# Tuning a minibinder against a HEAT repeat protein

The binder covered a largely helical surface near the C-terminus of a HEAT repeat domain-containing protein from the Bacteroidota/Chlorobiota group. One end of this surface was charged and rich in arginine, and the rest was mostly leucine, methionine and alanine. All structures and binding outcomes here were computed, and none was measured.

Target sequence: MSIPVAPAAAQGSSPDQVIRADHKTDSRVAPDKDPEVIETLDEQLVSLLESGTSDQQSDAMKVIINLRRQRPEAYSFTSCIPSLVQIYRSDREEGERLLALMTLNAIGTARAYEALRQTVENIRSERIRRQTALVLMHTAADESAS

Starting binder, 77 residues: NKYEKEIKENIEKTKELLKIKKKKLKKDGSSKTKKIVDFLEFLLKQLKDIENDDDDDEELLEYFFEQVNTFFEKIEN

This is the structural model for those sequences.
């Protein structure tokens, strides 16, 4: 009941269940297992974003967005920024690239926005550049006010 | 062109702010001011792209312009 949830990272069946292993047990979470061997949620998400299928990556991004919205104090996900930037700048379908943009915005740290500022100059898609402008306007205004 | 006047006004406002912030950047050299200048140059490009593109969703354009105008109000202070 008070067990840290650390399922195997390779499970990409449902967006809600990929990262939240609230099922009673994964075989890898037996009580006598070393907690340090169980990957953190951050490490599992990074692994999915780096090595997962497109569907697994989309699921991971949706999980990040949902957890950042619901519990921002608990989940920073800054470790995911490099992988998300790679998806954002990639030659993938624009929907996947826009989802990466939205995920970086959900992480919402100065590091995420700086990565976007540095990368957006090389984005050829007008639609993606416009959506990036919407994201960056709030950070530029905040910097001006301070 | 329902948005032609607003686009041109936003382009002119962006150019005005860019001139002001570039002058401030020359005086203080701060990284904050440089980031604002870089964003304004980027925003200007986006506004010019919208001016040349007839294929945008009207609701998304109205939202974009609301955000641009809010941004202008915030950085003028």
């Amino acid at each position: 009941m008070s067990i840290p949830v650390a399922p195997a990272a390779a499970q990409g069946s449902s967006p809600d269940q990929v990262i939240r292993a609230d099922h009673k047990t994964d075989s890898r979470v037996a009580p006598d297992k070393d907690p340090e061997v169980i990957e953190t949620l951050d490490e599992q998400l990074v692994s999915l974003l780096e090595s997962g299928t497109s569907d697994q990556q989309s699921d991971a991004m949706k999980v990040i967005i949902n957890l950042r919205r619901q519990r921002p104090e608990a989940y920073s996900f800054t470790s995911c920024i490099p992988s998300l930037v790679q998806i954002y700048r990639s030659d993938r379908e624009e929907g996947e690239r826009l989802l990466a943009l939205m995920t970086l915005n959900a992480i919402g740290t100065a590091r995420a926005y700086e990565a976007l500022r540095q990368t957006v100059e090389n984005i050829r898609s007008e639609r993606i550049r416009r959506q990036t402008a919407l994201v960056l306007m709030h950070t530029a205004a905040d910097e001006s006010a301070s | 062109n329902k948005y032609e006047k607003e686009i041109k006004e936003n382009i002119e406002k962006t150019k005005e702010l860019l001139k002001i912030k570039k002058k401030k950047l020359k005086k203080d050299g701060s990284s904050k001011t440089k980031k604002i200048v870089d964003f304004l140059e980027f925003l200007l490009k986006q506004l010019k792209d919208i001016e040349n593109d007839d294929d945008d969703d009207e609701e998304l354009l109205e939202y974009f312009f609301e955000q641009v105008n809010t941004f202008f109000e915030k950085i003028e202070n």

The binder's second and third helices and the loop between them faced the target. Each step altered the best design so far, called the current lead.

## Step 1: D56L

Asp56, in the binder's loop, formed a salt bridge with target Arg130. Leucine there was predicted to bind better, and the variant became the current lead. Leu56 only grazed target Glu126, but binder Leu60 now rested against target Arg127 and Arg130, and binder Phe42 reached target Leu136. This repacking may have outweighed losing the bridge and some contacts at the end of helix 3.

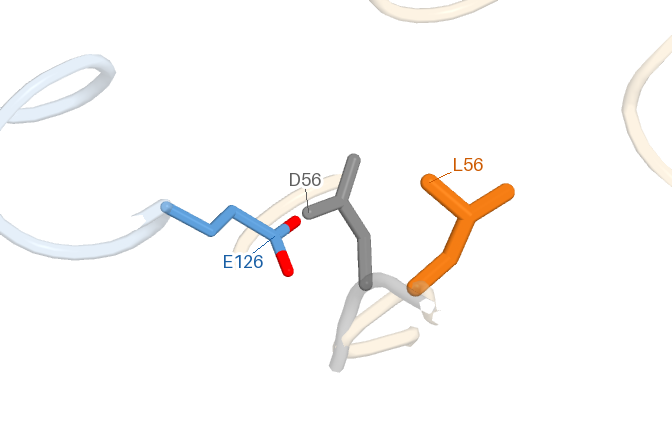
D56L near target Glu126, with the old side chain gray, the new one orange and target residues blue. Only one of the repeated predictions is pictured each time, with dashes for its possible hydrogen bonds; the text counts only contacts that most of the models share.

## Step 2: K32A, I36R, L60M

In the binder, Lys32 lay against target Glu143, Ile36 had no consistent partner, and Leu60 touched target Arg127 and Arg130. The variant scored far below the current lead. It could not be placed reliably on the target, and no single substitution could be blamed.

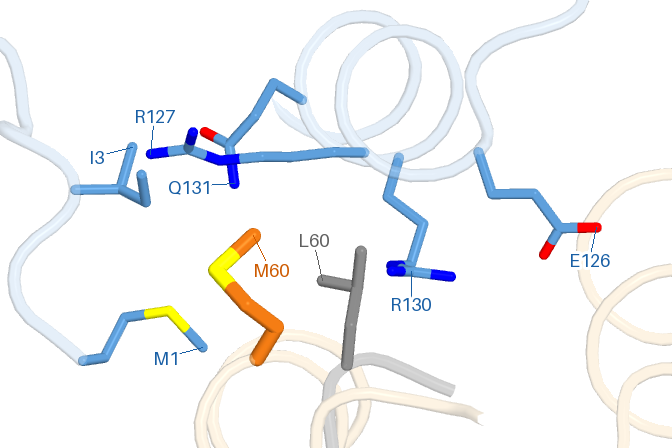
L60M with target residues including Arg127, Arg130 and Gln131.

## Step 3: D49E

Asp49, on binder helix 2, was salt-bridged to target Arg129. Lengthening it to glutamate brought a large predicted loss. The bridge survived, but Glu49 also approached target Glu126. Repulsion may have contributed, though the contacts hardly explained so large a drop.

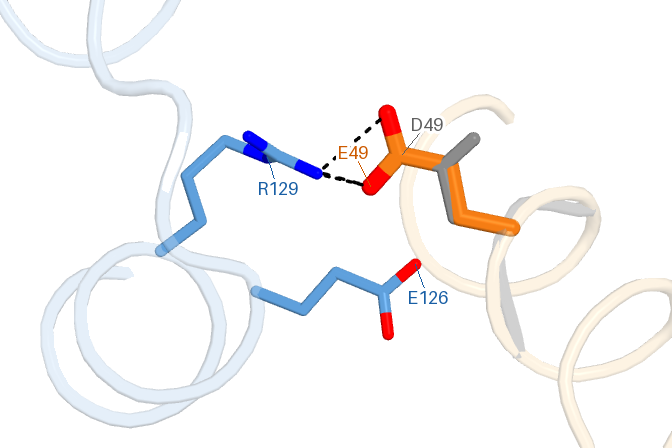
D49E beside target Glu126 and Arg129.

## Step 4: L25Y

Leu25, on binder helix 1, had no regular contact with the target. Tyrosine was predicted to be neutral and was not kept. It too found no partner, probably because it lay away from the interface.

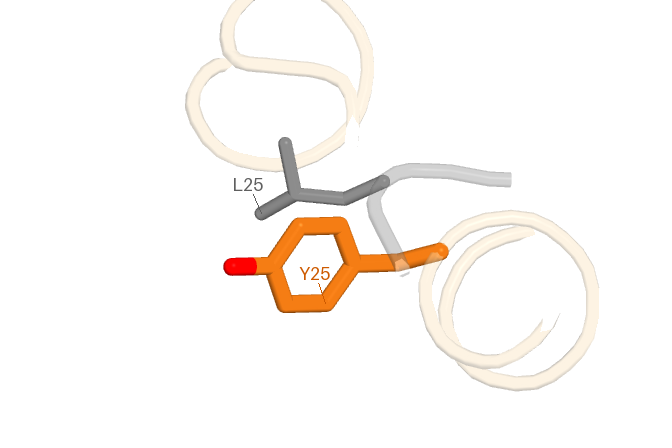
L25Y, with no target residue near enough to draw.

## Step 5: K32G, F42H, Q46L

On binder helix 2, Lys32 touched target Glu143, Phe42 sat against target Arg117, Val120, Ala133 and Leu136, and Gln46 hydrogen-bonded to target Arg130. Predicted affinity was far lower, with no dependable binding mode. Reduced hydrophobic packing, a lost hydrogen bond and glycine's tendency to loosen helices were all possible causes.

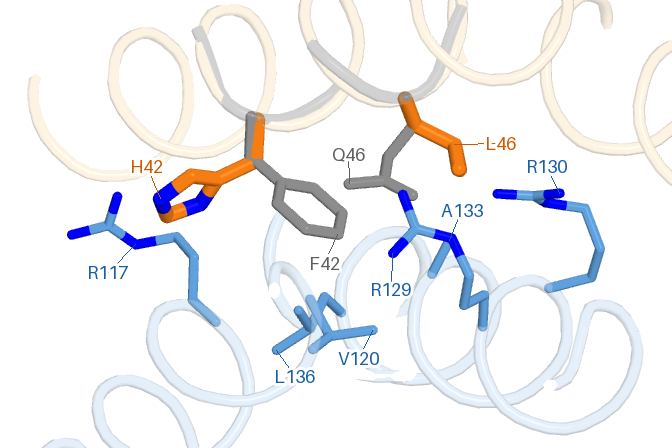
F42H and Q46L among target residues including Val120, Arg130, Ala133 and Leu136.

## Step 6: K35R

Lys35, on binder helix 2, only brushed target Glu143. Arginine was predicted to be strongly deleterious, leaving the binder's placement uncertain. The contacts did not explain why a swap that kept the charge cost so much.

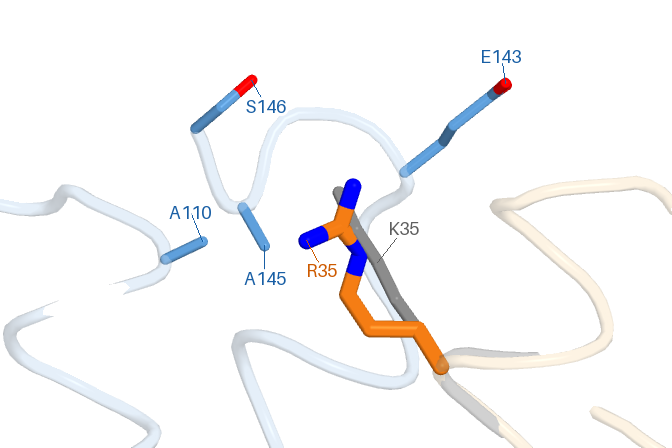
K35R near target Glu143, Ala145 and Ser146.

## Step 7: K35R, D49E, Q67K

Binder Lys35 skimmed target Glu143, Asp49 paired with target Arg129, and Gln67, on helix 3, leaned on target Leu134. The combination scored above the current lead and replaced it. Arg35 lightly touched target Thr139, Ala140 and Ala145, while Glu49 and Lys67 kept their predecessors' partners.

K35R and D49E had each been large predicted losses alone, so their effects appeared to depend on context. Q67K was never tested alone, and the contacts did not reveal the source of the gain.

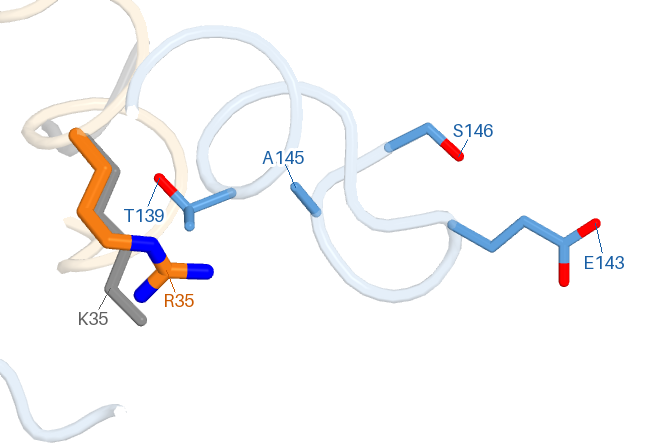
K35R with target Thr139, Glu143, Ala145 and Ser146.

## Step 8: V68W

Val68, on binder helix 3, nestled against target Met137. With tryptophan, the design was predicted to bind much worse and had no convincing position on the target. The indole ring was probably too large for a space that suited valine.

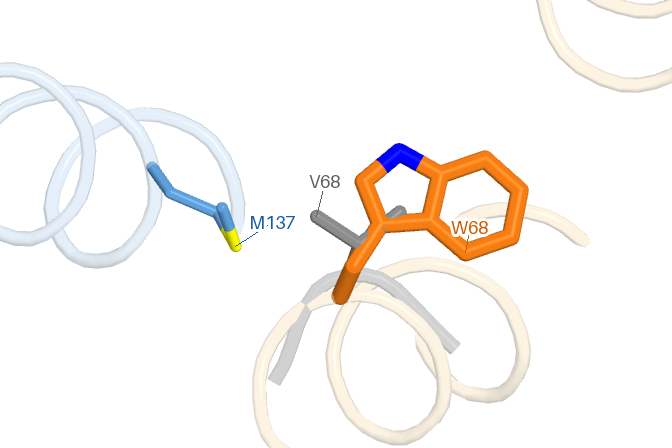
V68W next to target Met137.

## Step 9: F39I, I50P, K67Y

Binder Phe39 covered target Leu136, Met137 and Ala140, while Ile50 touched target Arg130 and Lys67 touched target Leu134. A large predicted loss followed, and the modelled complex was unreliable. Proline may have disrupted helix 2, or isoleucine may have underfilled the ring's space, but the effects could not be separated.

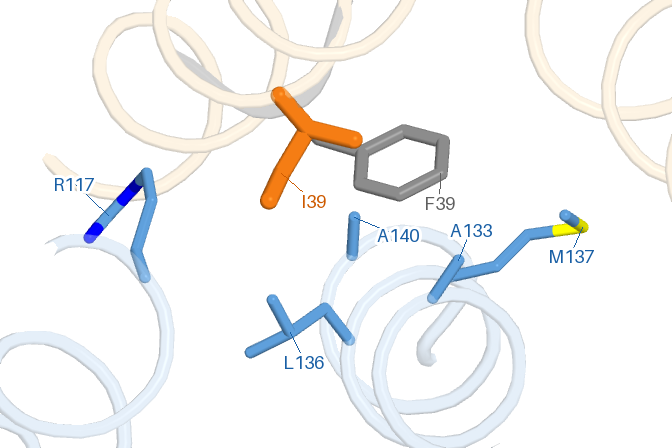
F39I facing target residues including Leu136, Met137 and Ala140.

## Step 10: D38Q, Q46W, I50Q

On binder helix 2, Asp38 formed a salt bridge with target Arg117, Gln46 hydrogen-bonded to target Arg130, and Ile50 lay along that same arginine. This variant scored far lower, without a trustworthy binding mode. The lost charge, added bulk or reduced hydrophobic contact could each have mattered.

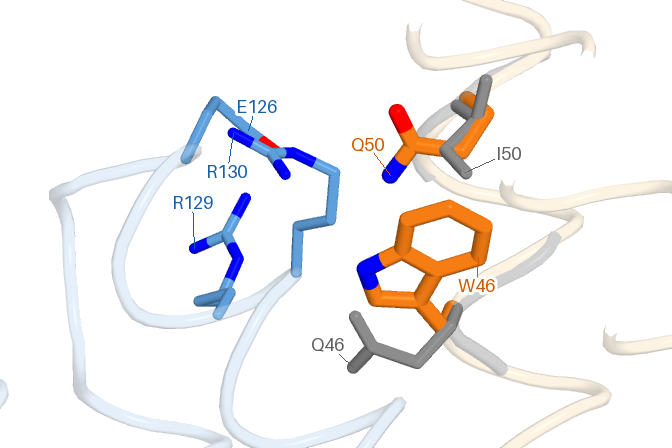
Q46W and I50Q near target Glu126, Arg129 and Arg130.

## Step 11: F71Y

Phe71, on binder helix 3, lay across target Met137, Ala140 and Ala141. Tyrosine made predicted affinity much lower and the placement doubtful. This nonpolar patch may have offered neither room nor a partner for the added hydroxyl.

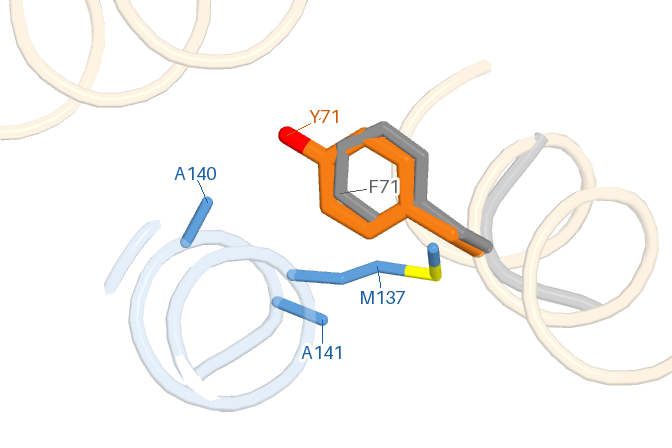
F71Y over target Met137, Ala140 and Ala141.

## Step 12: D53N

Asp53, in the binder's loop, sat near the like charge of target Glu126. Neutral asparagine was predicted to be strongly deleterious. It scarcely reached Glu126, and the binder shifted: Phe42 left target Arg117 and Leu136, Gln46 lost its hydrogen bond to target Arg130, and Glu49 approached Glu126. The aspartate may have helped set the binder's position despite the apparent repulsion.

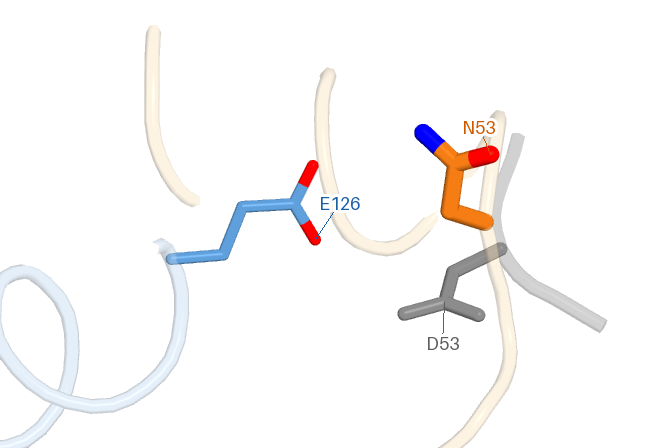
D53N near target Glu126.

## Step 13: F71M

Methionine replaced binder Phe71, the ring against target Met137, Ala140 and Ala141. The design was predicted to bind far worse, and no clear binding mode emerged. Together with the tyrosine result, this suggested that the patch required a particular shape as well as hydrophobicity.

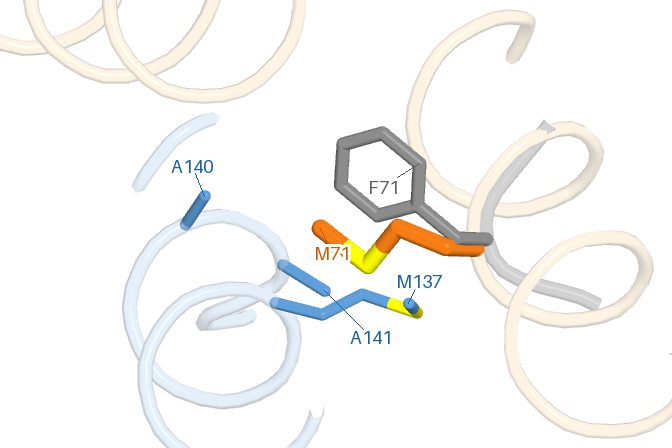
F71M beside target Met137, Ala140 and Ala141.

## Step 14: F39Y

Phe39, on binder helix 2, rested on target Leu136, Met137 and Ala140. Tyrosine produced a large predicted loss and an uncertain complex. As at binder position 71, burying a hydroxyl against nonpolar side chains was a plausible cost.

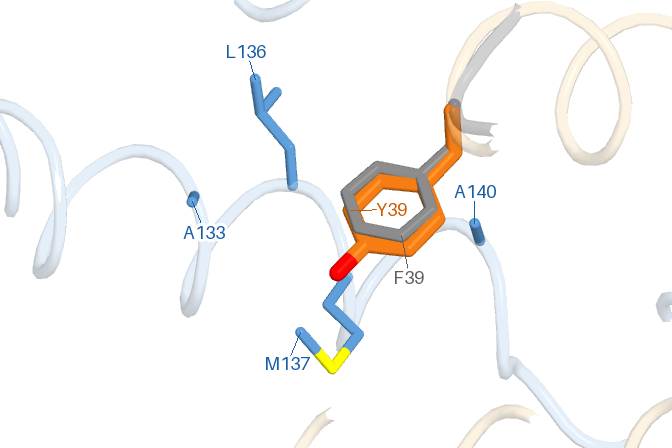
F39Y against target Ala133, Leu136, Met137 and Ala140.

## Step 15: Q46M, I50L, F71L

Binder Gln46 and Ile50 both engaged target Arg130, and Phe71 covered target Met137, Ala140 and Ala141. The variant scored well below the current lead and could not be positioned with confidence. That fitted the earlier results for Phe71, although the other substitutions may have contributed.

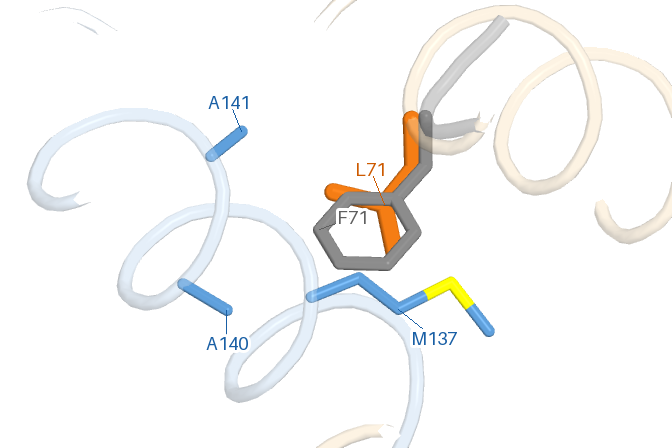
F71L with target Met137, Ala140 and Ala141.

## Step 16: D53R

Arginine reversed the charge of binder Asp53, the loop residue near target Glu126. Predicted affinity was far lower. Arg53 did form a salt bridge with Glu126, but the binder sat differently on the target. As with asparagine, removing the aspartate seemed to disturb the wider interface.

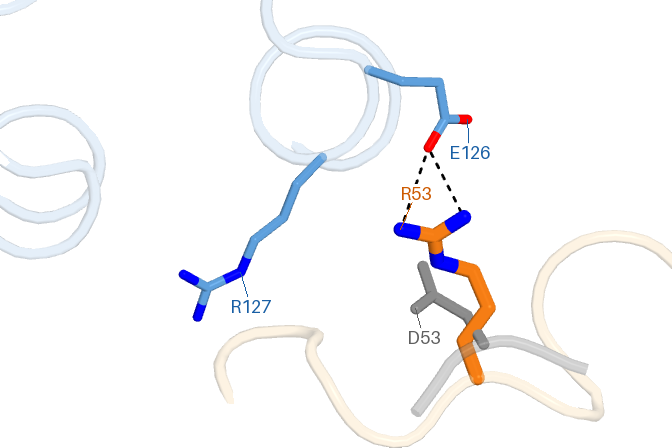
D53R near target Glu126 and Arg127.

## Step 17: L60E

Leu60, on binder helix 3, lay against target Arg127 and Arg130. Glutamate gave a large predicted gain and became the current lead. Glu60 formed salt bridges with those arginines, probably suiting their positive charge better than leucine had. Elsewhere, binder Ile36 gained contact with target Ser144 and Phe39 with target Ala133, while Phe42 left target Arg117 and Leu136, and Lys45 lost a bridge to target Glu121.

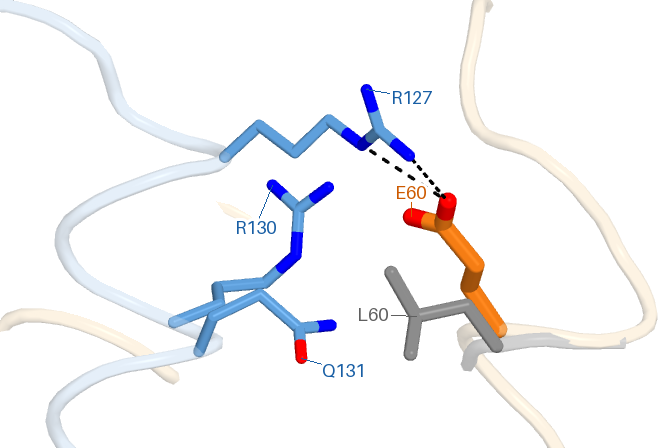
L60E with target Arg127, Arg130 and Gln131.

## The resulting design

The best design overall came from step 17 and carried K35R, D49E, D56L, L60E and Q67K. It was predicted to bind far better than the starting binder, with a confidently modelled interface.

Final binder: NKYEKEIKENIEKTKELLKIKKKKLKKDGSSKTKRIVDFLEFLLKQLKEIENDDDLDEEELEYFFEKVNTFFEKIEN

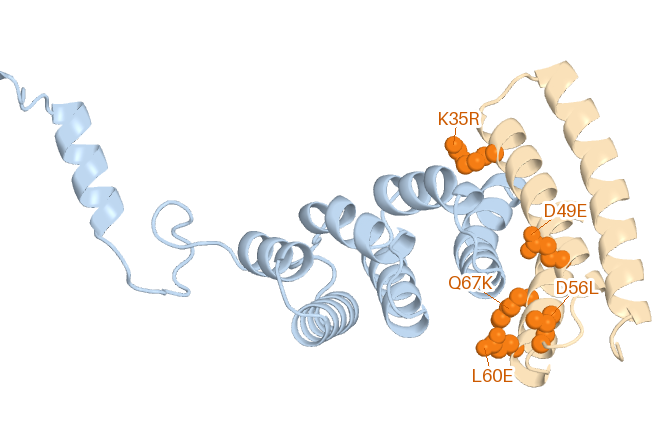
The whole final complex, with the target pale blue, the binder pale orange and side chains that differ from the start as orange spheres.

## What this target wants

At the target's charged end, the predictions favored well-placed acids: binder Glu60 between Arg127 and Arg130, and Asp53 left intact despite nearby Glu126. Binder Glu49 paired with target Arg129, and Arg35 with target Glu143 at the opposite end, but these substitutions were predicted to help only as a set with Lys67. Leucine was preferred to aspartate at binder position 56.

Across the nonpolar stretch from target Ala133 to Ala141, the predictions favored phenylalanine at binder positions 39 and 71 and a compact valine at 68, all meeting Met137. Binder Phe42, Gln46, Ile50, Tyr63 and Phe64 also carried the interface, though none was tested alone.

The predictions argued against hydroxyls on the rings at binder positions 39 and 71, methionine at 71, tryptophan at 68, and asparagine or arginine at 53. They also cautioned against judging a substitution by one charge pair, since a new salt bridge could accompany a predicted loss when the rest of the binder moved.